Design review of a minibinder against a Sphingomonadales DUF922 protein

The target is a DUF922 domain-containing protein from Sphingomonadales, or possibly one domain of it.

Target sequence: MSFILALTLSAMADVPAIPVTEHRTRLDHSGRSLEIHYRGQVSLVTRQIGSVTKAGTPSTLRCLWRADIDLRREAQSGAGVRLARGIDREGVLEGSRSGWCDAHRTSIAREVAGRADQIQAQVRALAQEDHDMLKSEFERTTGNRDG

Starting binder sequence: QNDDDLIGLLSEKENLENGKAKFYAWVKENGKLKPVQVSKSVFKKLYEKYKDNPKILTLEDVKELQ

Predicted structure:
Amino acid sequence: MSFILALTLSAMADVPAIPVTEHRTRLDHSGRSLEIHYRGQVSLVTRQIGSVTKAGTPSTLRCLWRADIDLRREAQSGAGVRLARGIDREGVLEGSRSGWCDAHRTSIAREVAGRADQIQAQVRALAQEDHDMLKSEFERTTGNRDG
Amino acid sequence: QNDDDLIGLLSEKENLENGKAKFYAWVKENGKLKPVQVSKSVFKKLYEKYKDNPKILTLEDVKELQ
Repeated sequence: MSFILALTLSAMADVPAIPVTEHRTRLDHSGRSLEIHYRGQVSLVTRQIGSVTKAGTPSTLRCLWRADIDLRREAQSGAGVRLARGIDREGVLEGSRSGWCDAHRTSIAREVAGRADQIQAQVRALAQEDHDMLKSEFERTTGNRDG
Repeated sequence: QNDDDLIGLLSEKENLENGKAKFYAWVKENGKLKPVQVSKSVFKKLYEKYKDNPKILTLEDVKELQ
């Protein structure tokens, strides 16, 4: 008669979901209006590091982690021009844990979810930074000198 | 650690919205460490092979397990 050990692997349902961040805005440029939609996805990057002792027992194992934002921008004008861009920001949150990454994955995810307001602030900053690039892309796309 | 004994690191990038993950092995090529995307199967083989005897990976090390 075994314990139902699979039931002791924990309920993963109580880790808060990180909300998908969306940001909509409008840019008026050269007498034309662009509707802009930013959608951010957060990724957790982990990297196992450390030294193994001569006895084969890890003595300095650390799990480095960071949260990255992958932001997608889609801008549209009423003339049917669509301008899409991927915008990445690595390491908006960073940290480490002692030991194996596999042992800490849930607690790291909880920490990232608990800092959602910092993530949203980074999305808004990236969107603001994107405006000059978007203007340049729009000028190149509509910059037929004869048209 | 920034010496020749620094292990070739395995990293995982997980999209927290949908749980999809990408797996990477860091290899030294032309004096630089750079990430090479690998399958989950290759990632696990690299982890099991090197977790107790880490080394900086080469592209050949990754290819050997594919």

Every structure and outcome here comes from a computational prediction, and none has been measured in an experiment.

Variant 1 combines E14L and Y47H, and it is expected to be a stronger binder than the starting design. Position 14 lies in the binder's first strand, where the glutamate makes a backbone hydrogen bond with target L44. Leucine keeps that bond and adds packing against target R105, whose side chain has a greasy stretch below its charged tip. In the binder's first helix, H47 rests on target W100 as the tyrosine did. Nearby, binder L16 gains a backbone hydrogen bond with target I18, while binder N15 loses its hydrogen bond to target Q41. The added packing may explain the gain, but the two substitutions cannot be judged separately. Both enter the parent sequence, the best design so far, on which each new variant is built.

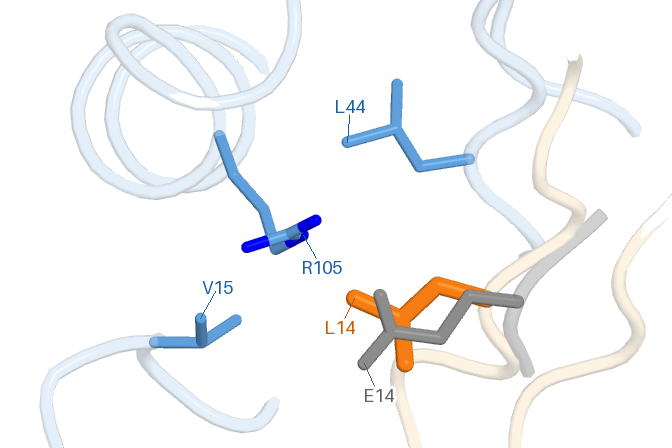
E14L is shown with target V15, L44 and R105, with the old side chain in gray, the new one in orange and the target's residues in blue. The close-ups each come from a single predicted structure, whose polar contacts are dashed; the text goes by what most predictions agree on, which may be fewer bonds.

Variant 2 carries G8S, E12Q, N15H and L16H. Computed binding goes down sharply, and the model cannot place the binder reliably. In the parent, strand residues G8 and N15 only graze the target, whereas E12 forms a salt bridge with target R105. L16, in the loop just past the strand, nestles among target I18, V42, L44 and V112. Glutamine removes the charge needed for the salt bridge, and histidine brings a polar ring to a hydrophobic patch. Either could be costly, though neither is tested alone here.

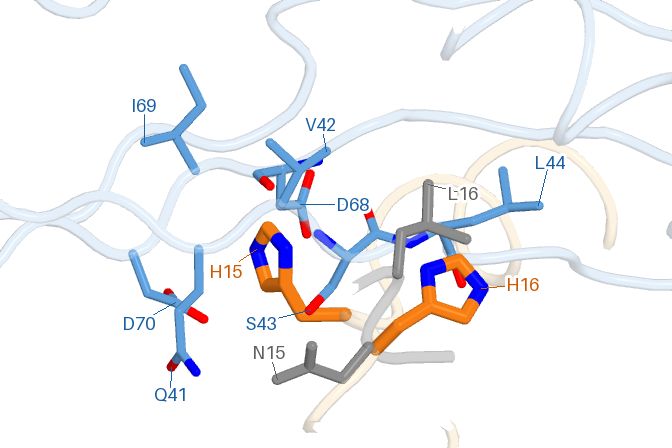
L16H and N15H are overlaid on the earlier design's pose, with target Q41, V42, S43, L44, D68, I69 and D70.

Variant 3 pairs I7L with L10S and is predicted to weaken binding. Both positions are in the binder's first strand. I7 has only faint contact with target Q48 to G50 and L61, and L7 makes a backbone hydrogen bond with target G50. S10 keeps the leucine's backbone bond with target Q48. These contacts do not explain the loss, and the parent sequence stays as it is.

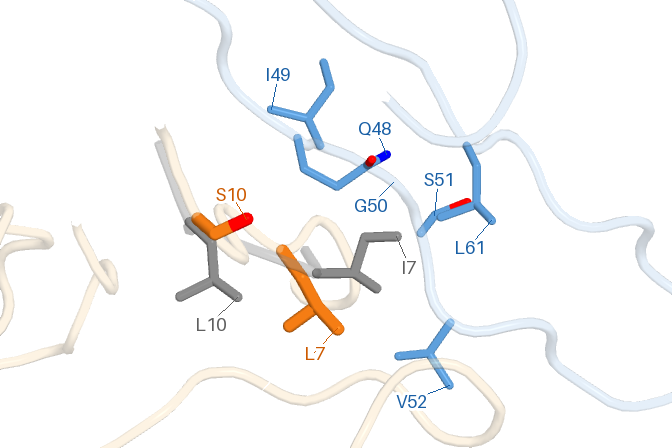
I7L and L10S are shown with target Q48, I49, G50, S51, V52 and L61.

With L16K alone, variant 4 is expected to be a much weaker binder, and no dependable complex emerges. The parent's leucine packs against target I18, V42, L44 and V112, while its backbone bonds to I18 and V42. Lysine could in principle offer the same backbone bonds, so the likely problem is its side chain. It lacks leucine's branched shape and carries a charge that is expensive to remove from water and bury among nonpolar groups. This position appears to be an anchor for the interface.

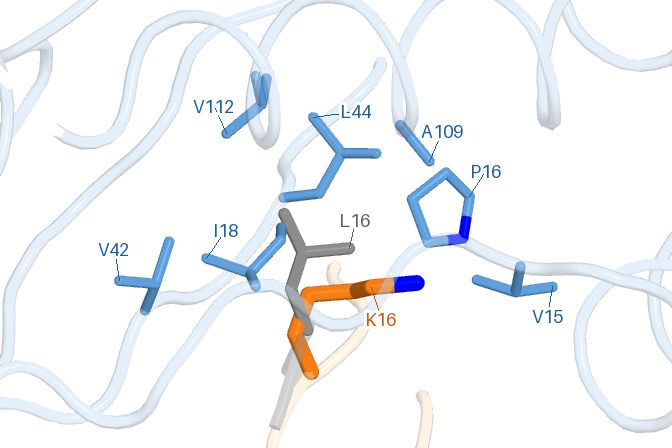
L16K is shown with target V15, P16, I18, V42, L44, A109 and V112.

Variant 5 introduces L9E and S11E into the first strand. Computed binding falls steeply, leaving the binder's placement uncertain. In the parent, L9 just brushes target Q48 and S11 sits against target R47. A glutamate near that arginine might look attractive, but there is no trustworthy structure in which to check for a salt bridge. The parent's light contacts do not account for so large a drop, and both substitutions are discarded.

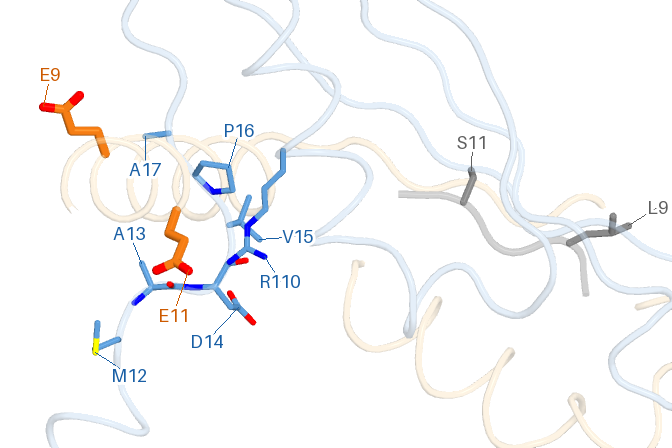
S11E and L9E are overlaid on the earlier design's pose, with target M12, A13, D14, V15, P16, A17 and R110.

Variant 6 makes the single substitution G8E, which is predicted to strengthen binding greatly. Glycine, with no side chain, hardly engages target Q48 and I49. Glutamate reaches along the target strand, packs against R47 and I49, and forms a salt bridge with R47. Its neighbors settle in too: binder L6 gains packing on target S51, and binder L9 gains a backbone hydrogen bond with target Q48. The new side chain probably helps hold the two strands together, and replacing a flexible glycine may also steady the binder's strand. E8 joins the parent sequence.

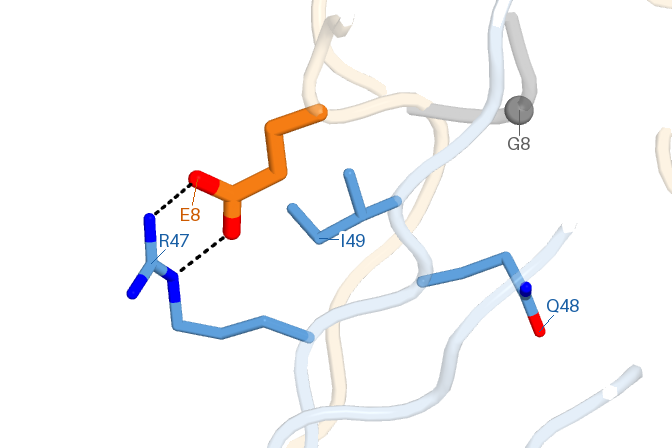
G8E is shown with target R47, Q48 and I49, with the old binder overlaid on the new pose.

Variant 7 brings together D5G, L6D, I7Y and E17A, and computed binding goes up. In the loop before the first strand, G5 retains the aspartate's backbone hydrogen bond with target V52. At the start of the strand, D6 still packs on target I49 and replaces the leucine's packing on target S51 with a hydrogen bond, a natural match for a serine hydroxyl. Y7 preserves the isoleucine's backbone bond with target G50 and its packing on target V52, and it also lies against G50, where the absent side chain leaves room for a ring.

In the loop after the strand, A17 stays against target V20 but gives up the glutamate's salt bridge with target R39 and hydrogen bond to target Q41. Binder N15 regains its own bond to Q41. The closer fit around target G50 and S51 may outweigh the lost salt bridge, although no one substitution can take the credit. All four are carried into the parent sequence.

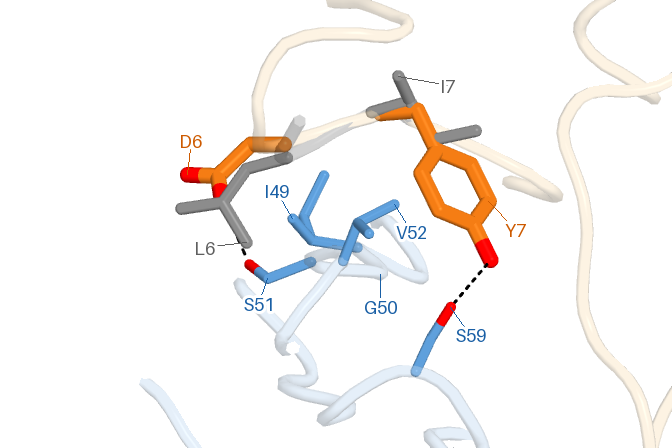
I7Y and L6D are shown with target I49, G50, S51, V52 and S59.

Variant 8 contains E8Q, E12D, L16E and D52S. It is expected to bind far more weakly, and its docking is unreliable. Q8 cannot form the salt bridge with target R47, D12 has a shorter reach toward target R105, and E16 puts a charge where leucine fills the hydrophobic patch. Binder D52, in a loop, has no consistent contact with the target to lose. Given the result for lysine, the charge at position 16 is a likely contributor, but the effects are not separated.

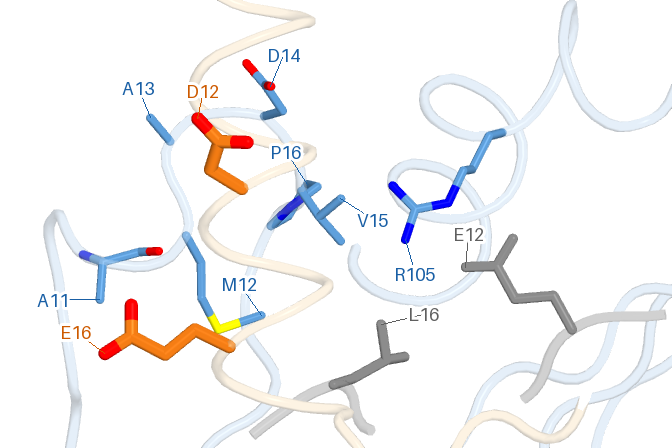
L16E and E12D are overlaid on the earlier design's pose, with target A11, M12, A13, D14, V15, P16 and R105.

Variant 9, with D6L, E8Y, L10S and L16W, is predicted to weaken binding severely and yields no well-defined complex. L6 cannot make the aspartate's hydrogen bond to target S51, and Y8 lacks the charge that pairs with target R47. The parent's L10 bonds to target Q48 through its backbone, which serine could also do. Tryptophan keeps position 16 hydrophobic but may be too bulky for the space among target I18, V42, L44 and V112. With the other changes present, that size limit remains a guess.

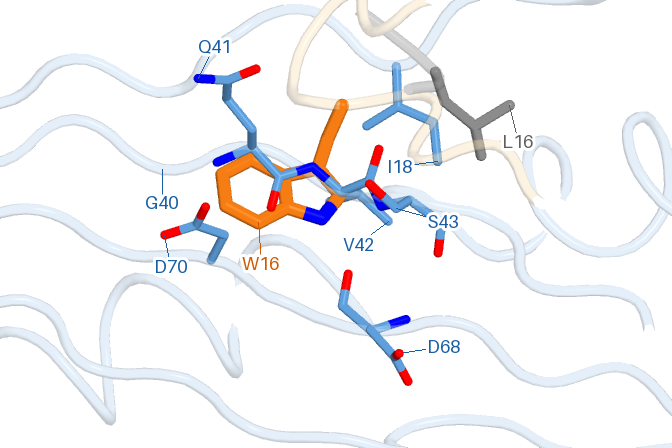
L16W is overlaid on the earlier design's pose, with target I18, G40, Q41, V42, S43, D68 and D70.

For variant 10, the substitutions are S11N and N15V, and computed binding goes down. N11 lies against target R47 much as serine does. Valine has no polar group to replace the hydrogen bond from binder N15 to target Q41, and it only skims target Q41 to S43. Binder A17 picks up packing on target P19, but binder L14 loses its packing on target V15 and binder L16 loses its packing on target V42. This suggests a looser fit around the anchor, though S11N may share responsibility.

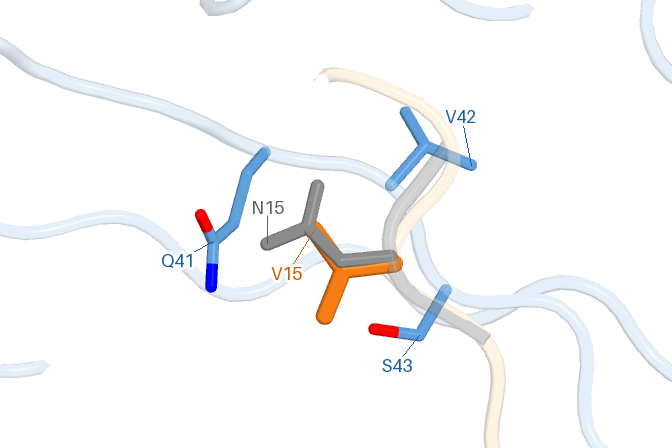
N15V is shown with target Q41, V42 and S43.

Variant 11 tests L9E by itself and is expected to be a far weaker binder. In the current parent, L9 makes a backbone hydrogen bond with target Q48 and packs on both Q48 and W100. Glutamate keeps only a slight touch on Q48. The losses spread to binder Y7, which no longer bonds to target G50, to binder E8, which comes off target I49, and to binder H47, which comes off target D102. Leucine seems to supply a nonpolar surface beside the tryptophan that a carboxylate cannot. L9E could therefore have contributed to the drop in variant 5, although that parent was different.

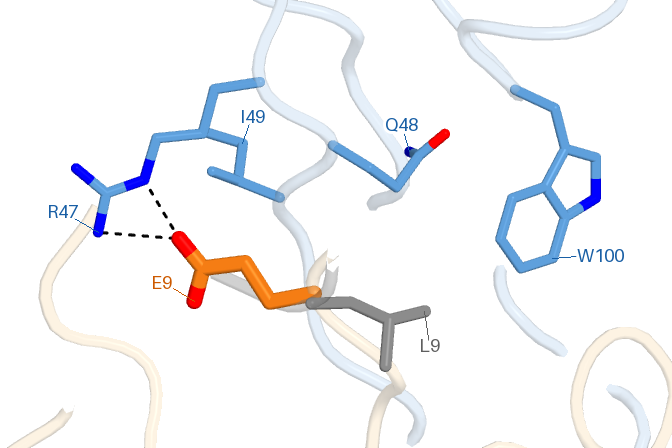
L9E is shown with target R47, Q48, I49 and W100.

Variant 12 combines E8I, L14P, N18Y and Y50L. Computed binding drops heavily, and the model settles on no credible arrangement. Isoleucine cannot keep the salt bridge between position 8 and target R47. The parent's L14 packs on target V15 and pairs its backbone with target L44, whereas proline has no amide hydrogen and tends to disrupt strand pairing. Binder N18, in a loop, makes no lasting target contact, and binder Y50, in the first helix, only grazes target W100. The two strand substitutions are thus the likelier causes.

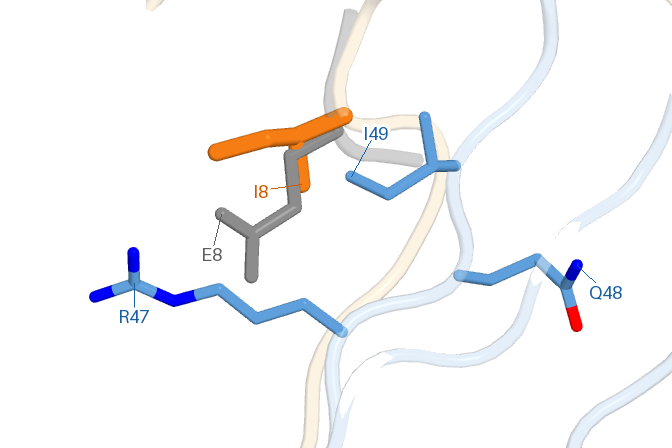
E8I is shown with target R47, Q48 and I49.

Variant 13 has only E8Q, which is predicted to weaken binding. Glutamine is nearly the same size as glutamate but is neutral. The salt bridge with target R47 and the packing on R47 and I49 give way to faint contact with R47 and Q48. Binder L9 also loses its backbone bond with target Q48 and its packing on Q48 and W100. Length alone appears insufficient at position 8, where the charge probably helps seat the neighboring leucine as well.

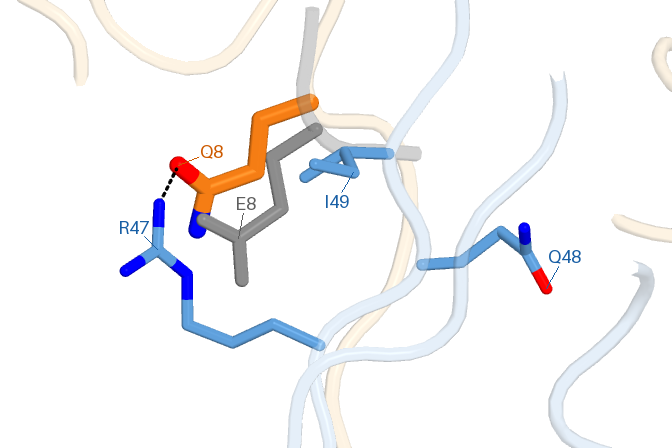
E8Q is shown with target R47, Q48 and I49.

Variant 14 carries E8L, E12R, L14A and A17L, and it is expected to be a much weaker binder. L8 loses the salt bridge with target R47 and scarcely meets target Q48 and I49, and binder L9 again lets go of target Q48 and W100. R12 retains the backbone bond with target T46 and the packing on target R105, but it places a positive charge beside that arginine in place of a salt bridge. A14 keeps the backbone bond with target L44 and loses the packing on target V15. L17 rests on target Q41, where alanine rested on target V20. The loss of both salt bridges and the added repulsion are plausible causes, and the surviving backbone bonds do not compensate.

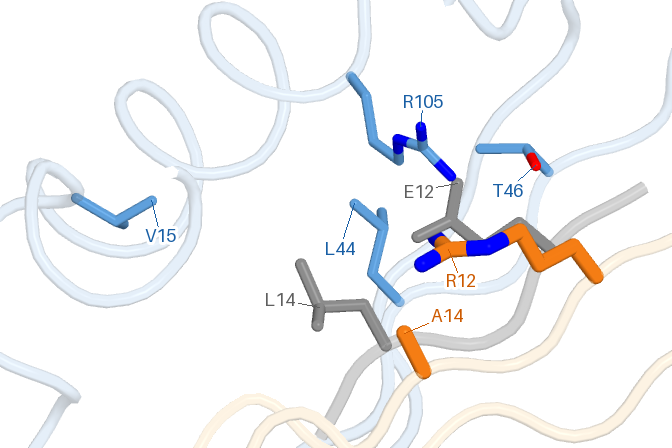
E12R and L14A are shown with target V15, L44, T46 and R105.

Variant 15 introduces D6E, E8G, N15E and L16K. Computed binding goes far down, with no reliable placement on the target. The longer glutamates could disturb the hydrogen bonds that binder D6 makes to target S51 and binder N15 makes to target Q41, but this cannot be checked. E8G reverses the gain of variant 6 by removing the partner of target R47, and L16K returns a charge to the hydrophobic patch. Those two are probably enough to explain the result.

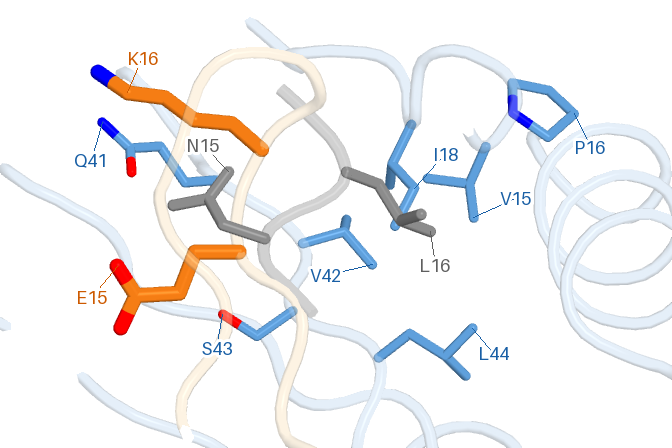
L16K and N15E are shown with target V15, P16, I18, Q41, V42, S43 and L44.

Variant 16 makes the single substitution E8A and is predicted to weaken binding. Alanine is too short to pack well on target R47 and I49 and cannot form the salt bridge, leaving only glancing contact with R47, Q48 and I49. Farther away, binder L14 loses packing on target V15, binder H47 on target D102, and binder P54 on target L61. Together with E8Q, this suggests that the benefit of G8E depends on the charged side chain and goes beyond simply replacing glycine.

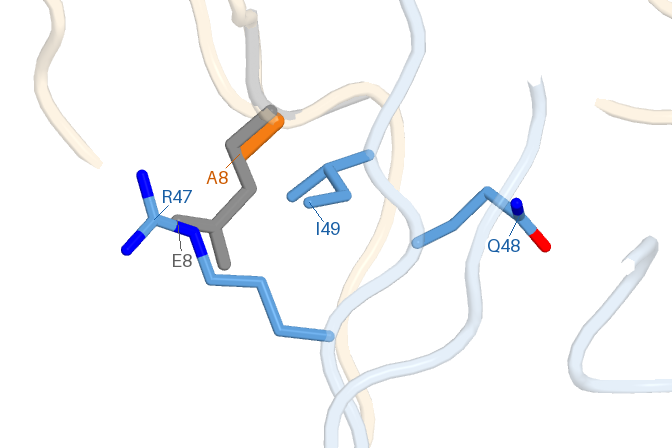
E8A is shown with target R47, Q48 and I49.

The best design overall is variant 7, which differs from the start by D5G, L6D, I7Y, G8E, E14L, E17A and Y47H. It is expected to be a much stronger binder than the starting design, and its interface is modelled with confidence.

Final binder sequence: QNDDGDYELLSEKLNLANGKAKFYAWVKENGKLKPVQVSKSVFKKLHEKYKDNPKILTLEDVKELQ

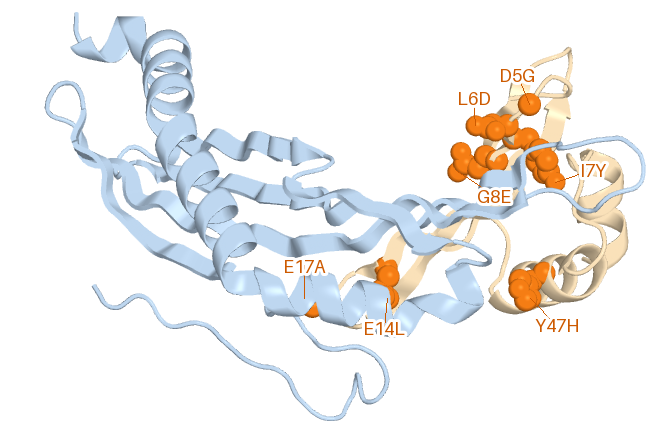
The whole final complex is shown with the target in pale blue, the binder in pale orange and the side chains that differ from the start as orange spheres.

For this target, the predictions favor a binder whose residues 5 to 16 run alongside target V52 to V42, joined by backbone hydrogen bonds and secured by a few side chains. The clearest preferences, each supported by single substitutions, are glutamate at binder position 8 to pair with target R47, leucine at position 9 against target Q48 and W100, and leucine at position 16 among target I18, V42, L44 and V112.

Evidence from combined substitutions is less certain. It favors glutamate at binder position 12 opposite target R105, a strand-compatible nonpolar residue at 14 near target V15, and a hydrogen-bonding side chain at 15 for target Q41. It also fits a short polar side chain at 6 for target S51, an aromatic ring at 7 over target G50 and V52, and a ring at 47 against target W100. The salt bridge from binder position 17 to target R39 appears dispensable. The predictions argue against a charge at position 9 or 16 and against a neutral residue at 8, and more tentatively against a positive charge at 12, a very bulky residue at 16 or proline within the paired strand.